# Editing a nanobody against ADP-ribose pyrophosphatase YjhB

The target was the bacterial ADP-ribose pyrophosphatase YjhB, of the NUDIX family.

Target sequence: MAEVFRATARVLLVDERDRLFLLLTKWPAAVDRPARWITPGGGIDPGESVTAAAIRELREETGLEIDDPGPVVHEERFRMERTDGHVDVGHATYFLHRTTAFEPSRDGWTPEELVDVLDARWWTLDELDATDEPMQPADLVSIARNVLQR

Starting nanobody, numbered sequentially along the chain: QVQLVESGGGLVQAGGSLRLSCAASGRTSSVNAMGWFRQAPGKEREIVGAIIGRDDLLYYADSVRGRVTISRDYAQNTVYLQMNSLKPEDTAVYYCAAGRIFDPFEVSGPGAYDYWGQGTQVTVSS

The predicted pose of the binder on its target:
């Protein structure tokens, strides 16, 4: 039976005050849910390394030109079985990249991002804990605190 | 407004089998996923497995893979957890949960599930 592979690269983009840069992003049209705050990132293209995907996604979504996204600090996996015997496997890799805060701007967004991304913002973790605005994953704050605790 | 009632728990010898049932009622169209979680004394609640959507996409935790099967009876709004080759470490309170899951990466997180049953005890003796 064939496995369907999905791989994504995500970046915990953190400024000098330990704030996360997040994008308010629409779900695909078939999903009837409000937009939610997510990290920069996306799918890994064919032939692309996870590191290259992280660099590309940051450039597309934030305009940052970087050579090194930083260390891998978190990973997520799923394995889902279909009734026809196919297996869907997913792997998400999260890098930690530290930067100096910049003003969010739409100037560098791709055509797809101009349609799908509604807002961009630096969030403190306390603000994220206090908000009722949707975020994905639901435990994003716990992940970020774990990564940033010292 | 979804109500979940588990049944089928009890005492079983190691190596035995047990089938848990979760009957759902209320606004069941408001959820697309049903999950089974368990909690042993002194431990955090952990995923056992889940079934998502009309295509019955299945998730199983690594610790139980190959030993459990989740199935659904759409006519009775009931989800089953068949557990085989039971071990003493499977002893726990088992909870049924329901939610709306659109990203498979969230399937194992309790926070993705909005409705919870009261739980049913499973005890596996050595």
């Amino acid at each position: 039976m064939a496995e369907v592979f999905r791989a994504t690269a995500r970046v915990l983009l953190v400024d000098e005050r330990d704030r996360l840069f997040l994008l308010l992003t629409k779900w695909p049209a078939a999903v009837d849910r409000p937009a939610r705050w997510i990290t920069p990132g996306g799918g890994i293209d064919p032939g692309e390394s996870v590191t290259a995907a992280a660099i590309r996604e940051l450039r597309e979504e934030t305009g940052l030109e970087i050579d090194d996204p930083g260390p891998v600090v978190h990973e997520e996996r799923f394995r889902m079985e279909r009734t026809d015997g196919h297996v869907d496997v997913g792997h998400a890799t999260y890098f930690l990249h530290r930067t100096t805060a910049f003003e969010p701007s739409r100037d560098g967004w791709t055509p797809e991002e101009l349609v799908d991304v509604l807002d961009a913002r630096w969030w403190t973790l306390d603000e994220l804990d206090a908000t009722d605005e949707p975020m994905q994953p639901a435990d994003l704050v716990s992940i970020a605190r774990n990564v940033l605790q010292r | 407004q979804v109500q979940l009632v588990e049944s089928g728990g009890g005492l079983v010898q190691a190596g035995g089998s047990l089938r848990l049932s979760c009957a759902a009622s209320g606004r069941t169209s408001s959820v697309n996923a049903m999950g089974w979680f368990r909690q042993a004394p002194g431990k955090e609640r952990e995923i056992v497995g889940a079934i998502i959507g009309r295509d019955d996409l299945l998730y199983y935790a690594d610790s139980v893979r190959g030993r459990v099967t989740i199935s659904r009876d759409y006519a009775q709004n009931t989800v089953y957890l068949q557990m085989n080759s039971l071990k003493p470490e499977d002893t726990a309170v088992y909870y049924c949960a329901a939610g709306r899951i659109f990203d498979p990466f969230e399937v194992s997180g309790p926070g993705a599930y909005d409705y919870w049953g009261q739980g049913t005890q499973v005890t596996v003796s050595s």

Every structure and outcome here reflects a computed view of the interface, and none was measured in a laboratory.

## 1. L57V and I101V

The pair L57V and I101V was notable for a large predicted loss of binding relative to the starting design, which remained the parent. In CDR2, L57 had rested against target M80 and R82, but the shorter valine reached only M80. Position 101 in CDR3 made no lasting contact before or after, although neighbouring R100 lost its hydrogen bond to the backbone of target D32. Either edit could have contributed.

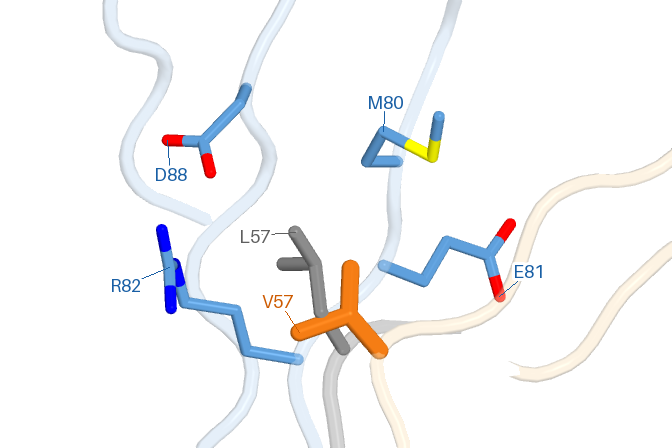
L57V is shown near target M80, E81, R82 and D88, with the old side chain gray, the new one orange and target residues blue. Here and below, any dashes link polar atoms that lie close in one sampled model; some don't hold up in repeat predictions, and the text doesn't count them.

## 2. R100L

Carrying R100L, the binder was severely impaired in predicted binding compared with the parent. This CDR3 arginine had hydrogen-bonded to the backbone of target D32, despite the like charge of target R33 nearby. The variant could not be placed reliably. Leucine's side chain cannot donate a hydrogen bond, which probably outweighed any relief from repulsion.

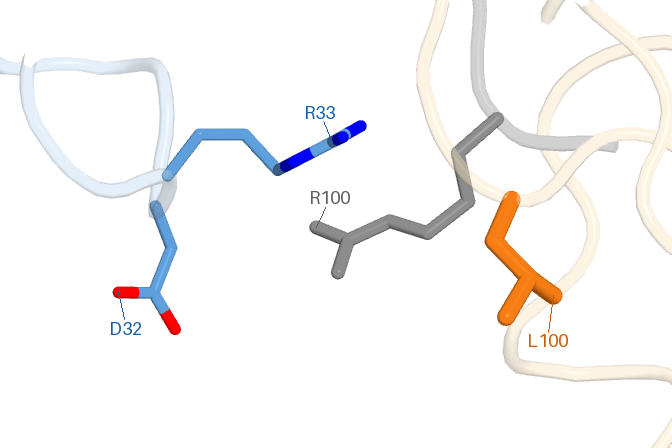
R100L is overlaid on the parent's pose beside target D32 and R33.

## 3. F105K

F105K was predicted to reduce affinity sharply from the parent's level. In CDR3, F105 had lain across the target's strands at E76, R77, F78, G90, H91 and A92. With lysine, no dependable binding mode emerged. A flexible, charged chain was presumably a poor substitute for a broad ring, even with acidic target E76 close by.

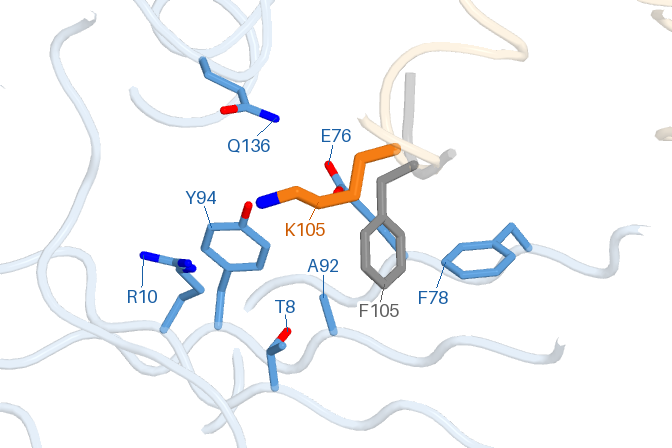
F105K is overlaid on the parent's pose near target E76, F78 and A92.

## 4. D103H

The D103H variant was classed as strongly affinity-reducing in the prediction. The parent's CDR3 aspartate had touched target Q136 and hydrogen-bonded to it. Histidine is bulkier and lacks the negative charge, so it may have fitted this polar site badly, but its placement was too uncertain to tell.

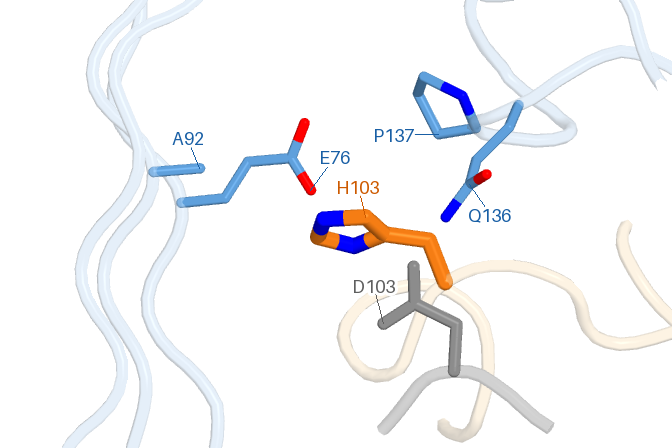
D103H is shown with target E76, A92, Q136 and P137.

## 5. L57V and P104Y

With L57V and P104Y in place, the modelled binder fell far short of the parent. L57 had contacted target M80 and R82, while P104 in CDR3 had leaned on target F78. The variant had no trustworthy position on the target. Tyrosine might have crowded the site or loosened a loop shaped by proline, but its effect could not be separated from that of L57V.

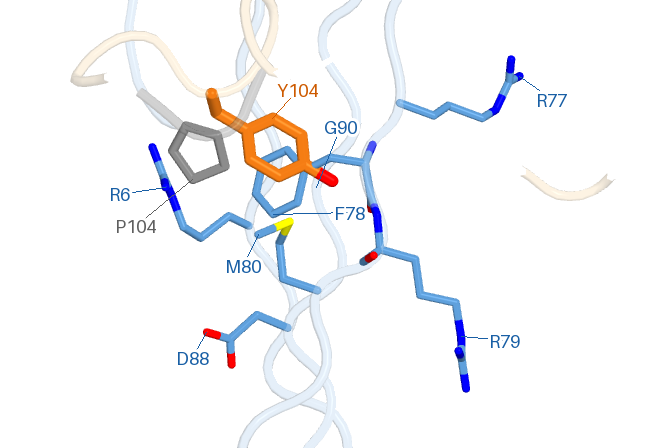
P104Y is overlaid on the parent's pose near target F78, R79 and M80.

## 6. D103N and F105L

D103N with F105L was notable for a steep fall in predicted binding, and the complex could not be modelled with confidence. Asparagine removed the charge from the residue that had bonded to target Q136. Leucine kept position 105 hydrophobic but offered less surface to the strands around target F78. At least one of these seemingly mild edits was poorly tolerated.

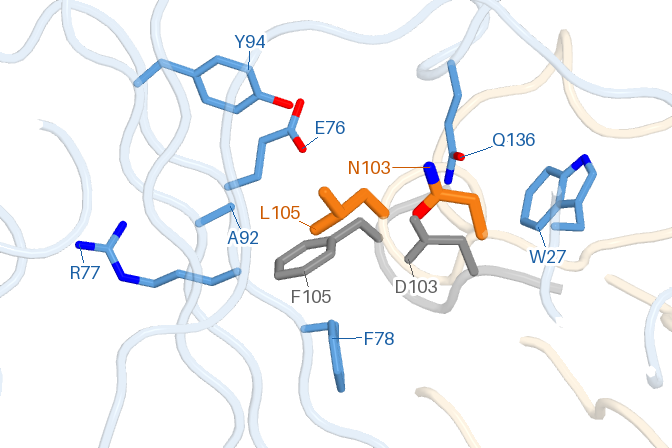
D103N and F105L are overlaid on the parent's pose near target E76, F78, A92 and Q136.

## 7. F102M

Carrying F102M, the binder was expected to bind much more weakly than the parent. F102 in CDR3 had sat against target loop residues V31 and R33. Methionine kept those contacts and added target W27, while binder V107 newly touched target M80. However, binder R100 lost its hydrogen bond to the target D32 backbone, as in variant 1. That bond, or the rigid ring itself, may have mattered more than the added contacts.

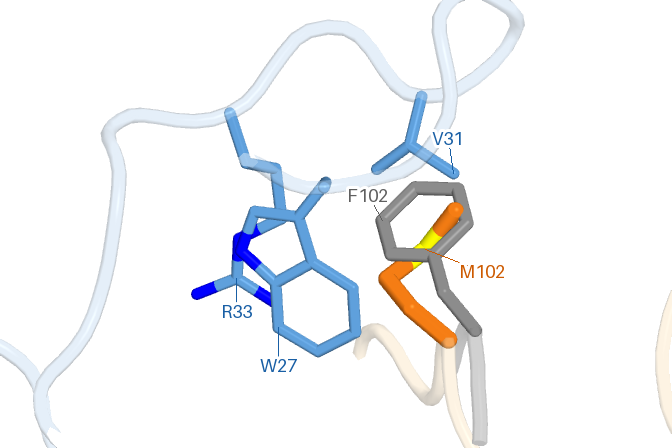
F102M is shown with target W27, V31 and R33.

## 8. D103P

Compared with the parent, D103P was predicted to lower affinity greatly, and it yielded no reliable bound arrangement. Proline's side chain cannot reproduce aspartate's hydrogen bond to target Q136, and its ring restricts the backbone. Together with the histidine and asparagine variants, this suggested a preference for a small acidic residue here.

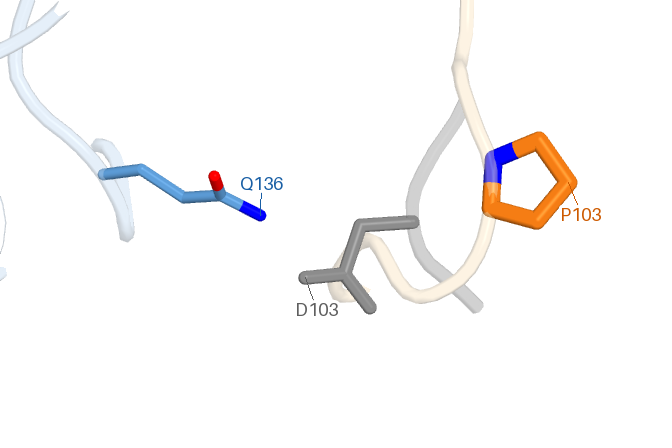
D103P is overlaid on the parent's pose beside target Q136.

## 9. L57Y and Y59M

The variant combining L57Y and Y59M was classed as affinity-enhancing in the prediction and became the new parent. Y57 kept leucine's contacts with target M80 and R82 and extended to target D88, forming a hydrogen bond. M59 lay against target M80, as Y59 had, and binder framework residue R65 gained contact with target R79. Tyrosine's ring and hydroxyl plausibly suited a greasy patch with an acidic edge, although neither CDR2 edit was tested alone.

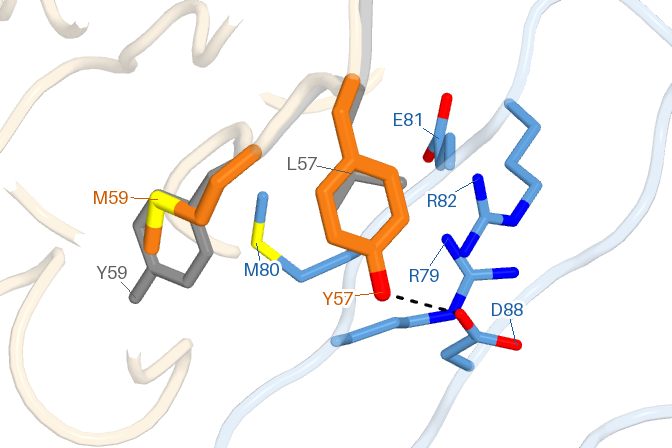
L57Y and Y59M are shown with target R79, M80, R82 and D88.

## 10. Y57I

With Y57I in place, the binder was predicted to perform far below its new parent, and its position on the target became uncertain. Isoleucine lacks the ring that had met target M80 and R82 and the hydroxyl available to target D88. Like valine, it also branches near the backbone, which may have been awkward at a site that accepted leucine and tyrosine.

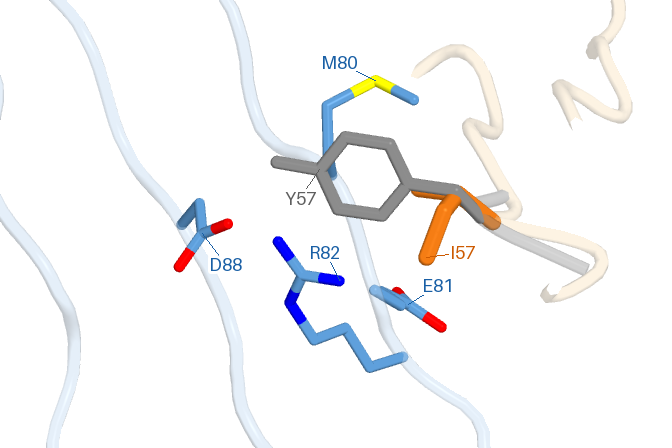
Y57I is overlaid on the parent's pose near target M80, R82 and D88.

## 11. R100L

R100L, revisited in this parent, was notable for again weakening predicted binding severely. Here R100 had bonded to the backbone of target D32, lain against target R33 and bonded to R33 through its own backbone. Leucine once more gave no convincing complex, so the revised CDR2 apparently could not compensate for losing arginine.

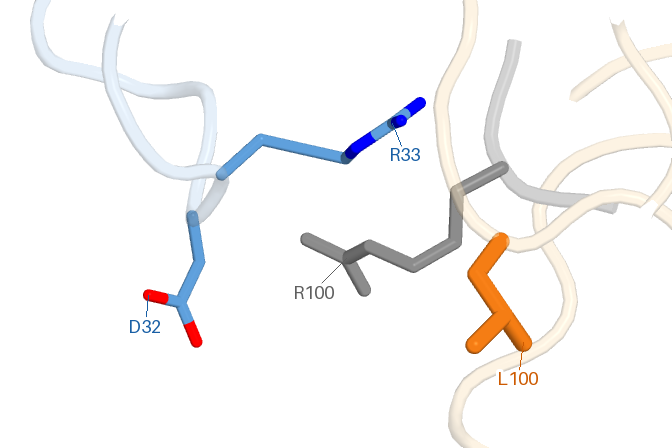
R100L is overlaid on this parent's pose beside target D32 and R33.

## 12. G109K

Carrying G109K, the binder was greatly improved in predicted binding and became the parent, retaining Y57 and M59. G109 in CDR3 had made no persistent target contact. Lysine formed salt bridges with target E76 and D139 and rested against A138 and D139. A long, positive side chain seemed to exploit an acidic patch that glycine could not reach.

Binder E106 also gained contact with target P137 and a hydrogen bond to the target A138 backbone. It now lay near the like charge of target E76, a repulsion that K109 may have softened. Binder R65 lost its packing against target R79.

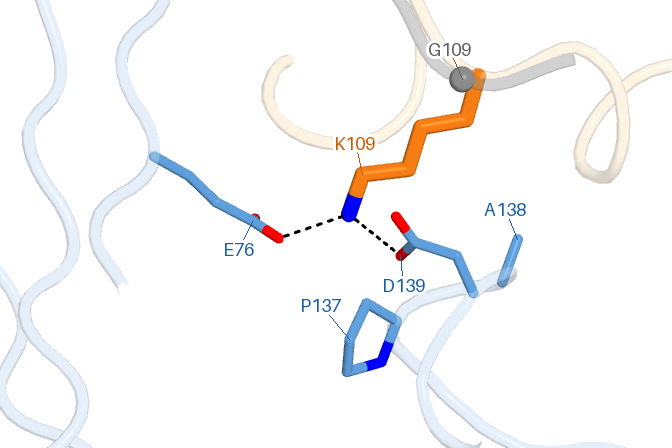
G109K is shown with target E76, P137, A138 and D139.

## 13. F105G and E106R

Relative to that parent, F105G with E106R was predicted to cut affinity drastically, leaving no dependable placement. Glycine removed the ring that had covered the strands around target F78. Arginine reversed the charge of a residue that had touched target Q136 and P137 and accepted a hydrogen bond from the A138 backbone. Any attraction to target E76 was apparently insufficient, though the cost of each edit remained unknown.

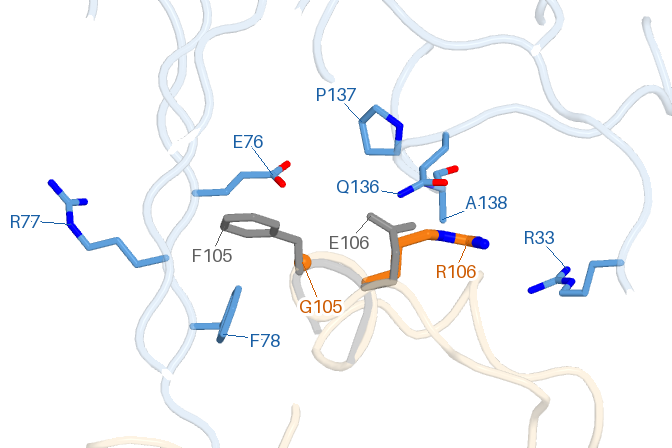
F105G and E106R are overlaid on the parent's pose near target E76, F78, Q136 and A138.

## 14. F105S

The F105S variant was classed as affinity-reducing in the prediction, a clear loss but not a drastic one. Of the patch that phenylalanine had covered, serine touched only target F78, and binder R100 lost its bond to the target D32 backbone. Reduced coverage probably explained the decline. The binder could still be placed, perhaps helped by K109, though serine was never tried without it.

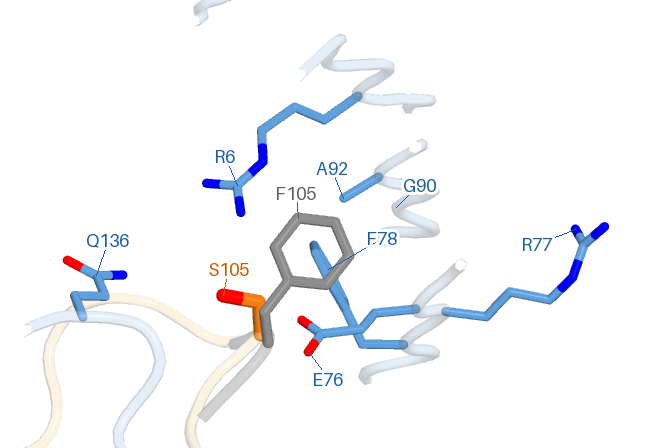
F105S is shown with target E76, R77, F78, G90 and A92.

## 15. Y57V and F105H

With Y57V and F105H in place, the binder trailed the parent by a wide predicted margin and could not be positioned reliably. Valine was probably too short to span target M80, R82 and D88 as tyrosine had. Histidine offered the strands around target F78 a smaller, more polar ring. The loss could not be assigned to either edit alone.

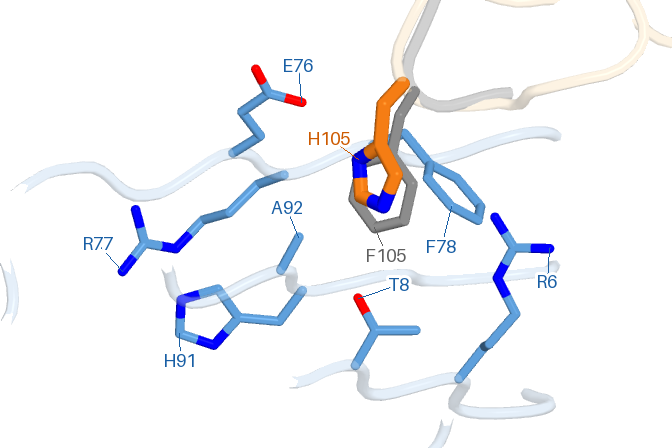
F105H is overlaid on the parent's pose near target E76, F78, H91 and A92.

## The best design and what the predictions favored

Variant 12 was best overall. It carried L57Y, Y59M and G109K, had a confidently modelled interface and was predicted to bind far better than the starting design.

Final sequence: QVQLVESGGGLVQAGGSLRLSCAASGRTSSVNAMGWFRQAPGKEREIVGAIIGRDDYLMYADSVRGRVTISRDYAQNTVYLQMNSLKPEDTAVYYCAAGRIFDPFEVSKPGAYDYWGQGTQVTVSS

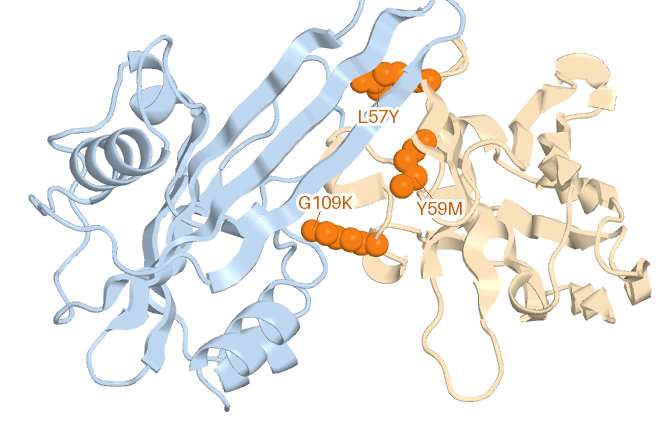
The whole final complex is shown with the target pale blue, the binder pale orange and the side chains from L57Y, Y59M and G109K as orange spheres.

Around target M80, the predictions favored hydrophobic side chains at binder I52, Y57 and M59, with the tyrosine also bonding to target D88. Target E81 was held by a backbone hydrogen bond with binder L58 and a salt bridge with binder R65. Positions 52, 58 and 65 were never varied.

In CDR3, they favored arginine at 100 and phenylalanine at 102 against the target's V31 to R33 loop. Aspartate suited 103, where it bonded to target Q136 and, in the final design, formed a salt bridge with target R6. Binder P104 and the broad ring of F105 covered the strands around target F78, while binder E106 met the target A138 backbone. The clearest single gain came from lysine at 109, facing target E76 and D139.

The predictions argued against isoleucine or valine at 57, leucine at 100, methionine at 102 and every tested replacement of D103 or F105, although some of these appeared only in pairs. The favored variants preserved the core contacts and added complementary polar ones at their edges.